# Nanobody edits at the interface with the arsenical resistance operon repressor ArsD

Target, ArsD from a Bacteroidota bacterium: MKLELFEPSLCCDSGVCGPEPDKVLIDLQNTIQLLKKAGVETKRYAINQAPLVFVQNVVVRDFIKANGPGKLPLAVLDNKIIKTGDYPTVDELKALIPELNE

Starting nanobody, numbered sequentially along the chain: DVQLQASGGGSVQAGGSLRLSCVASQNISDFKSMGWYRQVPGSQRERVALIWKEVILYAGSVEGRFTISRDNAKNSIYLQMNNLKPEDSAVYYCRAVGSGSYWGQGTQVTVSS

Predicted starting complex, target first:
Amino acid sequence: MKLELFEPSLCCDSGVCGPEPDKVLIDLQNTIQLLKKAGVETKRYAINQAPLVFVQNVVVRDFIKANGPGKLPLAVLDNKIIKTGDYPTVDELKALIPELNE
Amino acid sequence: DVQLQASGGGSVQAGGSLRLSCVASQNISDFKSMGWYRQVPGSQRERVALIWKEVILYAGSVEGRFTISRDNAKNSIYLQMNNLKPEDSAVYYCRAVGSGSYWGQGTQVTVSS
Repeated sequence: MKLELFEPSLCCDSGVCGPEPDKVLIDLQNTIQLLKKAGVETKRYAINQAPLVFVQNVVVRDFIKANGPGKLPLAVLDNKIIKTGDYPTVDELKALIPELNE
Repeated sequence: DVQLQASGGGSVQAGGSLRLSCVASQNISDFKSMGWYRQVPGSQRERVALIWKEVILYAGSVEGRFTISRDNAKNSIYLQMNNLKPEDSAVYYCRAVGSGSYWGQGTQVTVSS
């Protein structure tokens, strides 16, 4: 089981930068640690840091072609887009990966 | 209390089809997600298919062969299993996620080569 996040341009690898980092990206780091503890492989790709993966992934490429890059981030679970335009919440991930409820 | 009753298992030759049913004791629209899992003896249960809102997820080994569906009027989800293979042999369980995680009784599927 693999969660992939295709993200807009970020200031650094995590997007948590400087003295006033984005709360959403801080919460995302915590969410990713929960997923890793549960054995869910997680990957993050920012479009400014890893643009090639955006064209190599057929599902992501086709989505961006149809909708434009302004709909990032994309959350992809096992090659299926589960959310666009925002990051998945812990509650949404628990519904999709019921093992997290344990 | 939530009860889930899975049925529709049986024995079939490779290449055959089966349809599993899972009936819930309450409105299935009240669950966050529902799905099918399977287990062979000595292994952990593995996810086969799951419905969350409009999103449907399949295990890679069954995609294109299995179809999950739901019927809110019958408080049921289904798993249509086509082109069955011996490696699909397992006990199949339905699962619902709501305030907690709920499991049905298993139904045995056996695919002969």

All structures and all changes in binding described here came from prediction, not from measurement.

## Binder positions 50 and 95 and their surroundings

The first variant combined L50H and L57Y in CDR2 with R95S in CDR3, and its predicted affinity was far lower than that of the starting design. Binder L50 had rested on target L96 and P98, and L57 on target K80. Binder R95 had touched target P98 and formed salt bridges with E99 and E102. The variant could not be placed reliably on the target, and the loss could not be assigned to one edit.

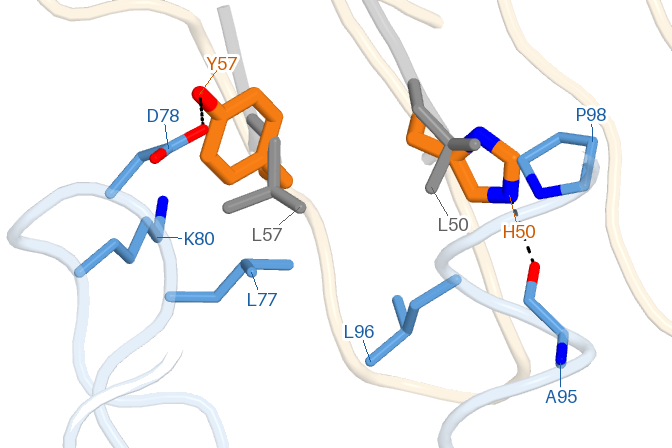
L50H and L57Y near target K80, L96 and P98, with old side chains in gray, new ones in orange and target residues in blue. Each close-up shows one of several predicted models, with close polar atoms joined by dashes; only those that persist from model to model count as bonds in the text.

R95F alone, in CDR3, gave a large predicted gain and became the incumbent. The phenylalanine kept the contact with target P98 but gave up both salt bridges. Binder framework residue Y37 now lay against target P98 and E99, and binder V97 reached target A95, while L50 left P98. Aromatic rings stack well on proline, and such packing was probably worth more here than ion pairs that must compete with water.

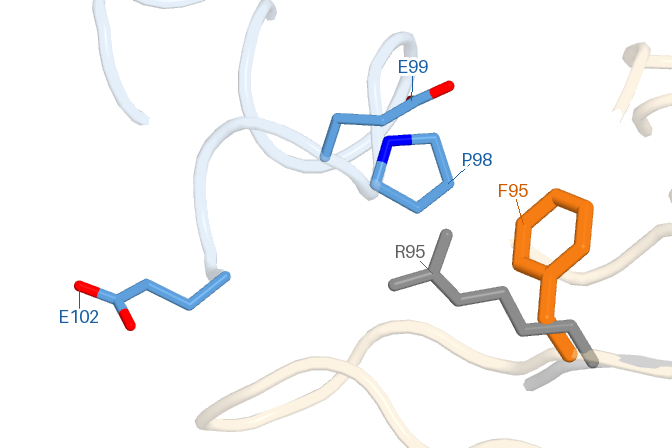
R95F beside target P98, E99 and E102.

With L50V and K53N in CDR2 and F95L and V97H in CDR3, the binder was predicted to bind far worse. In the incumbent, L50, F95 and V97 together covered target A95, L96 and P98, and binder K53 paired with target E92. The edits shortened nonpolar side chains, added a polar ring and removed a charge. No dependable pose emerged to show which mattered.

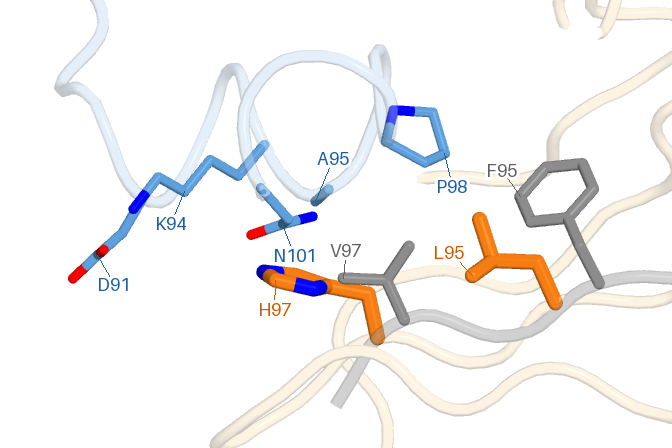
V97H and F95L near target K94, A95, P98 and N101.

Predicted affinity also decreased sharply for S33T in CDR1, L50E in CDR2 and S101D in CDR3, and the binding mode was uncertain. Binder S33 had hydrogen-bonded to the backbone of target A95, and binder S101 to target N101 and the P98 backbone. Replacing L50 with glutamate, next to target L96, may have been costly, as may adding acidic groups opposite an acidic helix.

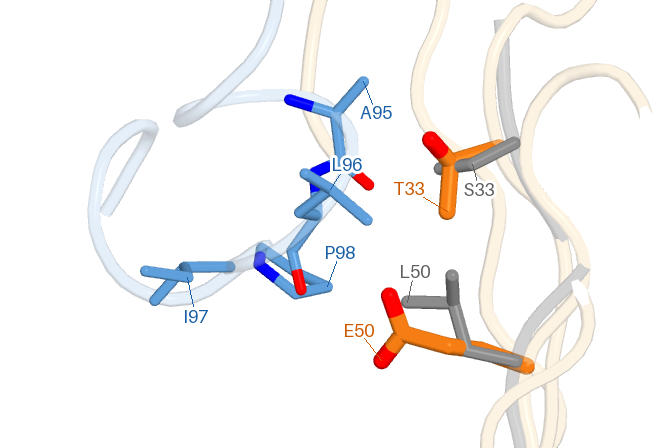
L50E and S33T, overlaid on the incumbent's pose, near target A95, L96 and P98.

The single CDR3 edit V97W lowered predicted affinity. The valine had touched target A95 and P98, whereas the tryptophan lay across K94, A95 and N101. Binder Y37 lost its hydrogen bond and packing with target E99, and binder S101 lost its bond to the P98 backbone. In this setting, the larger ring apparently gained surface at its neighbors' expense.

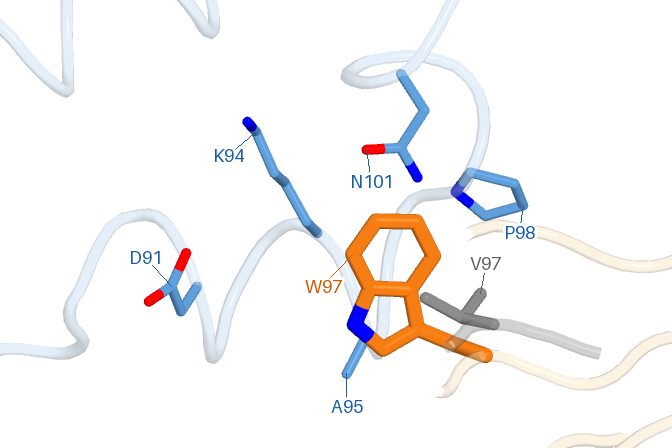
V97W among target K94, A95, P98 and N101.

## The CDR2 face

W52I, in CDR2, produced a large predicted loss. The tryptophan had bridged target I82, on a strand, and E92 and L96, on the helix. No reliable pose was found with isoleucine. The smaller, branched side chain may have fitted this patch poorly with the rest of the incumbent unchanged.

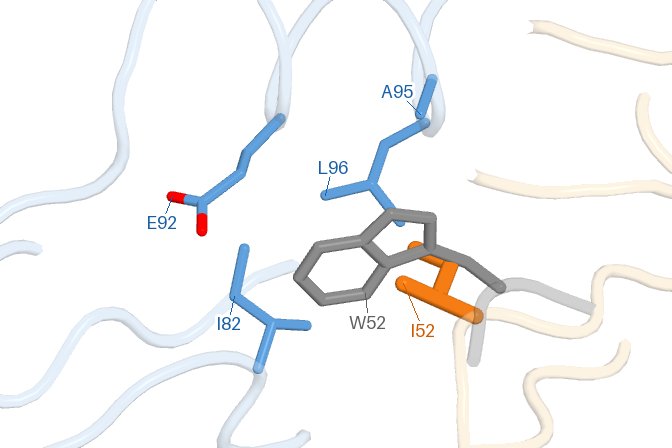
W52I near target I82, E92, A95 and L96.

The CDR2 variant L50K was predicted to bind worse. Like the leucine, the lysine touched target L96, and it added a hydrogen bond to that residue's backbone. Binder R47, W52 and S101 picked up contacts with target D78, A95 and P98, respectively, while binder S33 stopped packing against A95. Holding a charge beside a nonpolar side chain probably cost more than the new bond returned.

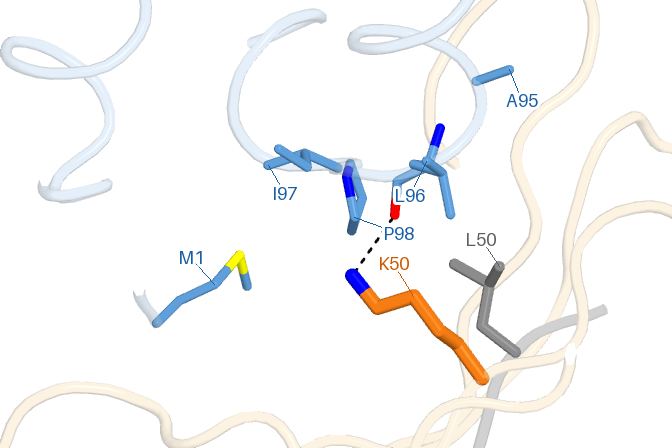
L50K near target A95, L96, I97 and P98.

For W52Y, I56M and L57N in CDR2 together with F95I in CDR3, predicted affinity was far lower. Binder Y52 touched target A95 and L96 but no longer I82 or E92, and N57 only grazed target L77 and K80, where leucine had packed. Binder M56 made a backbone hydrogen bond to target K80, and I95 stayed on target P98. The binder also lost the K53 salt bridge to target E92 and the W103 contact with P98. Thinner coverage of the target's strands may have contributed.

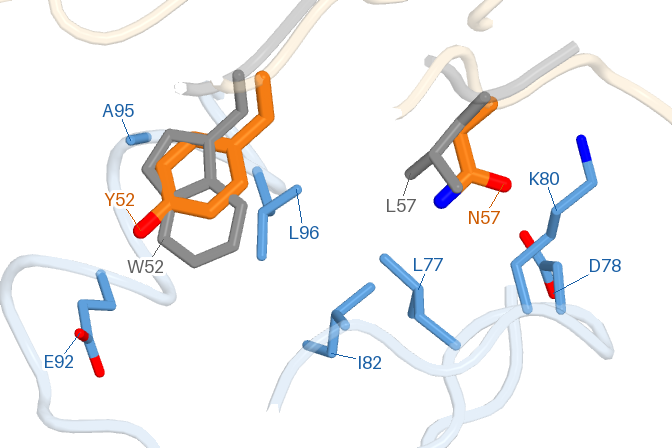
W52Y and L57N near target L77, K80, I82, E92 and L96.

W52V and I56F in CDR2, with F95L and S101M in CDR3, left predicted affinity about the same, and the incumbent was retained. Binder V52 touched only target A95 and L96, and F56 skimmed target K80 as isoleucine had. Binder L95, M101 and L50 all met target P98, with M101 also on N101. These contacts may have offset the lost K53 salt bridge and the lost packing by binder V97 and W103. An aromatic ring was therefore not indispensable at binder position 52 or 95.

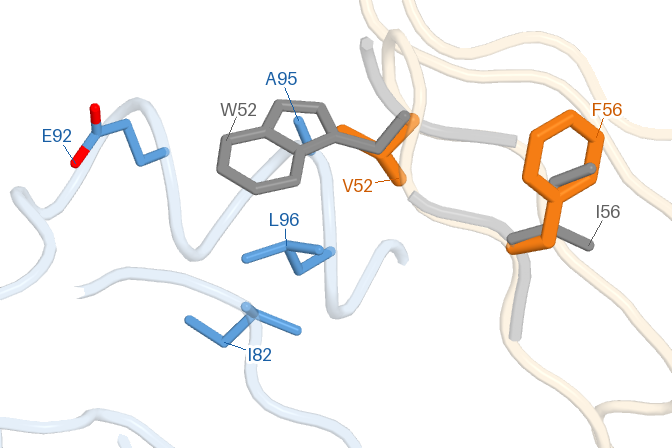
W52V, from the variant also carrying I56F, near target I82, E92, A95 and L96.

A large predicted loss followed the CDR2 edits L50K, W52R and I56Y, which left the pose unresolved. Binder L50 and W52 had both covered target L96, while I56 barely reached target K80. Two positive charges around that leucine were plausibly unfavorable, although only L50K had been tested separately.

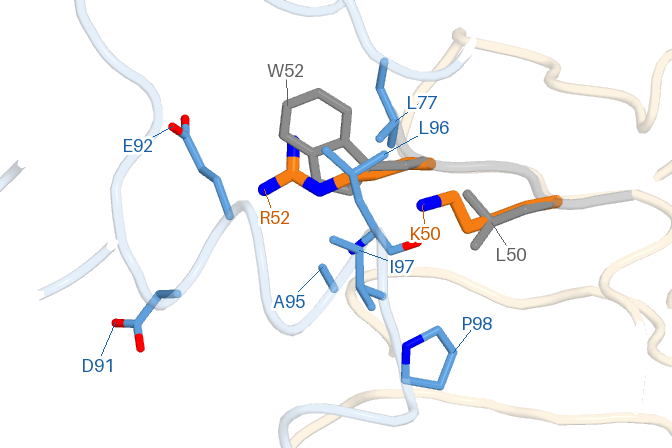
W52R and L50K, overlaid on the incumbent's pose, near target E92, A95 and L96.

Predicted affinity decreased with L57G, in CDR2. The leucine had lain against target L77 and K80, and glycine made no consistent contact. Binder S101 gained packing on target P98, and S33 lost packing on target A95. The strand surface appeared to reward a side chain large enough to cover L77 and the aliphatic stem of K80.

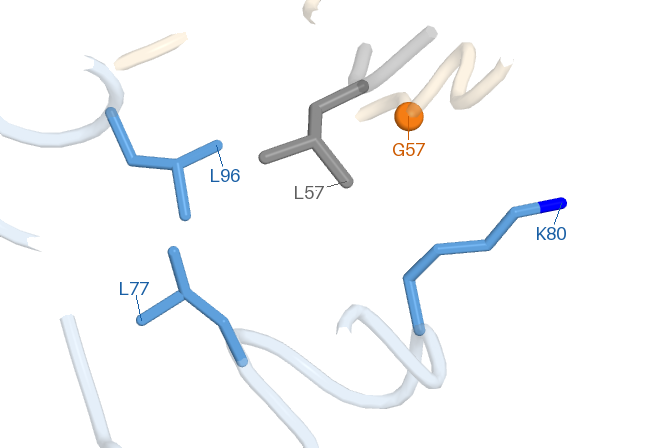
L57G near target L77, K80 and L96.

## The loops around target A95

The variant carrying S33I in CDR1, V55F in CDR2 and V97A in CDR3 was predicted to bind far worse. Isoleucine could not reproduce the serine's hydrogen bond to the backbone of target A95. The other edits enlarged a residue touching target K80 and trimmed one touching target A95 and P98. Without a trustworthy pose, their effects remained unknown.

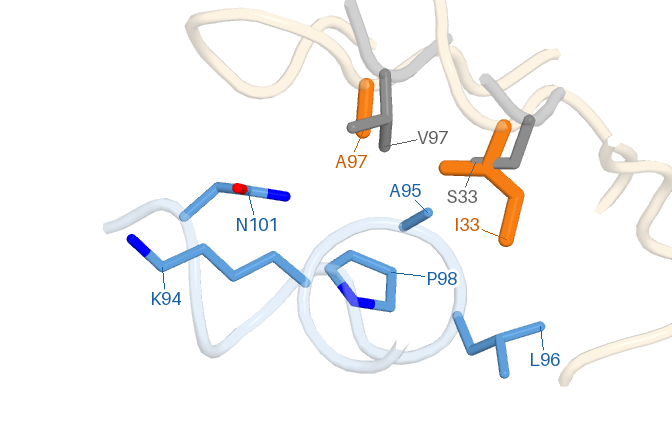
V97A and S33I near target A95, L96 and P98.

S33G by itself, in CDR1, caused a steep drop in predicted affinity and likewise gave no settled pose. Glycine removed the hydroxyl that had bonded to the target A95 backbone and probably loosened the loop. Since the threonine and isoleucine variants had also fared badly, albeit with other edits, the site seemed to need a side chain both small and polar.

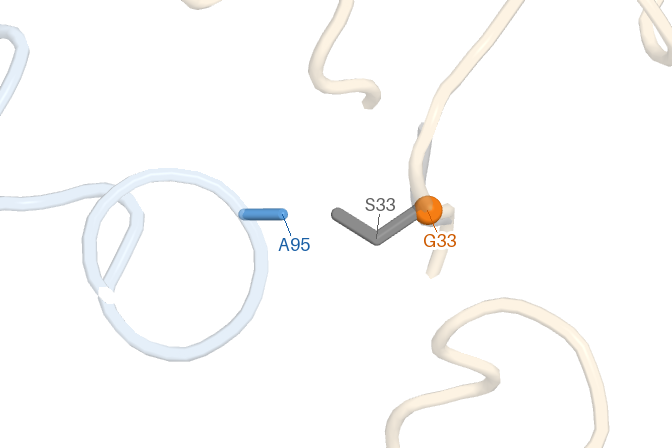
S33G, overlaid on the incumbent's pose, beside target A95.

Combining W52F in CDR2 with the reversion F95R and with S101A in CDR3 made predicted affinity much lower. Binder F52 touched target E92, A95 and L96 but missed I82. Binder R95 stayed on target P98 and bonded to the K94 and A95 backbone, without its original salt bridges. Binder A101 lacked the serine's hydrogen bonds, Y37 left target E99, and V97 left P98. Undoing R95F was a likely contributor, given that edit's earlier effect.

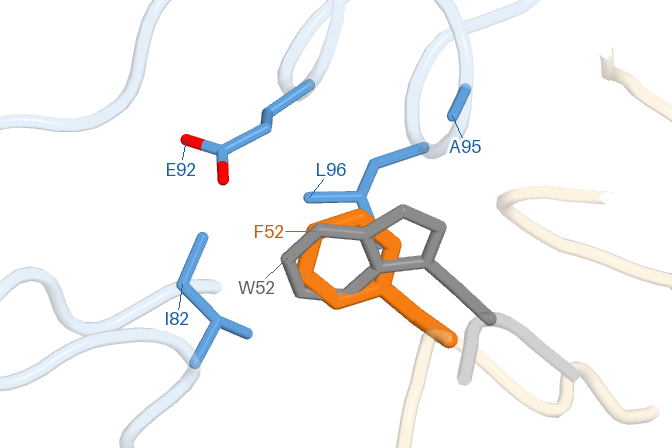
W52F near target I82, E92, A95 and L96.

## CDR3 and the edges of the interface

W52F in CDR2, joined by V97W and S99R in CDR3, increased predicted affinity, and this variant became the incumbent. Binder F52 kept the tryptophan's contacts with target I82, E92 and L96 and added A95. Binder W97 spread over target D91, K94, A95 and N101 and hydrogen-bonded to D91. Binder K32 gained a salt bridge to D91 and packing on E92, while position 99 remained out of steady contact. The bonds from binder Y37 and S101 were lost, as with V97W alone. The differing outcome suggested that the tryptophan's value depended on its companion edits.

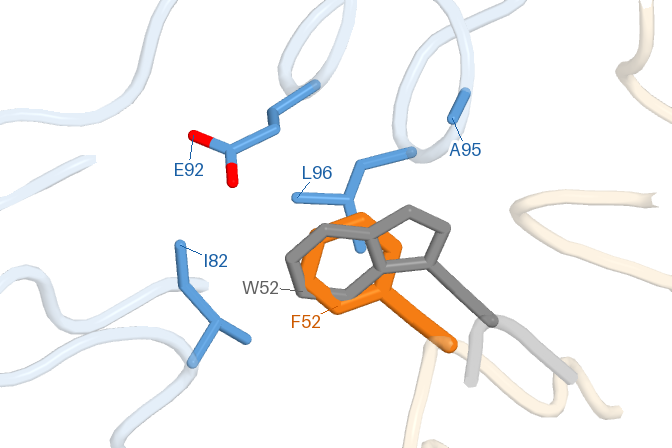
W52F against target I82, E92, A95 and L96.

On this background, S101L in CDR3 was predicted to bind far worse. The serine had only brushed target N101, whereas the leucine packed on target P98. Binder Y37 regained target E99, and L50 reached P98, but K32 stopped packing on target E92 and A95, and F52 left I82. The binder may have shifted toward P98, though the contacts did not clearly explain so large a loss.

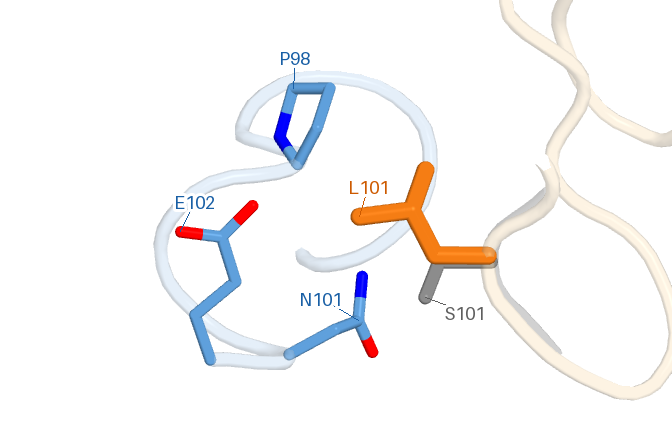
S101L near target P98, N101 and E102.

K32L in CDR1, L57F in CDR2, and G100R and S101L in CDR3 together gave a predicted gain, and all were carried forward. Binder F57 covered target L77, K80, I82 and L96, where leucine had touched only K80. Binder L32 kept packing on target E92 and A95 without the D91 salt bridge, L101 lay on target P98 and N101, and position 100 still made no steady contact. Binder Y37 recovered target E99, and the W97 hydrogen bond moved from target D91 to N101. The binder lost the R47 salt bridge to target D78 and the V55 contact with I82. Broader nonpolar coverage may have accommodated L101, but no edit could be credited alone.

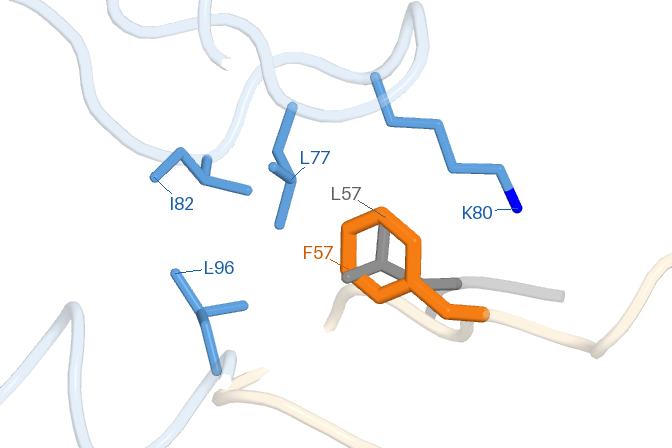
L57F against target L77, K80, I82 and L96.

## What the target wants from a binder

This last variant was the best overall and was predicted to bind far better than the start, with a confidently modelled interface. It carried K32L, W52F, L57F, R95F, V97W, S99R, G100R and S101L.

Final design: DVQLQASGGGSVQAGGSLRLSCVASQNISDFLSMGWYRQVPGSQRERVALIFKEVIFYAGSVEGRFTISRDNAKNSIYLQMNNLKPEDSAVYYCFAWGRRLYWGQGTQVTVSS

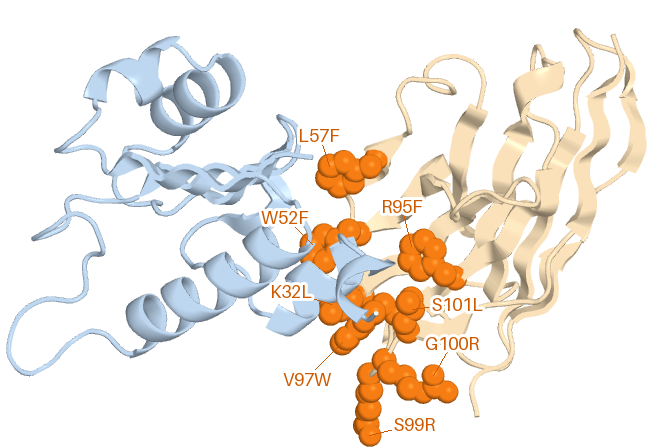
The final complex, with the target in pale blue, the binder in pale orange and side chains that differ from the start as orange spheres.

The predictions favored nonpolar coverage of target A95, L96 and P98, extended to L77, K80 and I82 on the strands. Phenylalanine at binder position 95, against P98, was the only edit to help on its own. Leucine suited binder position 50, and phenylalanines at 52 and 57 bridged helix and strands in the best design. Binder W97 and L101 were favored only in combination with other edits.

Among polar contacts, the predictions most clearly favored serine at binder position 33, bonded to the target A95 backbone. Binder Y37 and R47 to target E99, and K53 to E92, completed the final interface but were not tested by single edits. The predictions argued against a charge at binder position 50, isoleucine alone at 52, glycine at 33 or 57, and trading packing on target P98 for salt bridges to the nearby glutamates.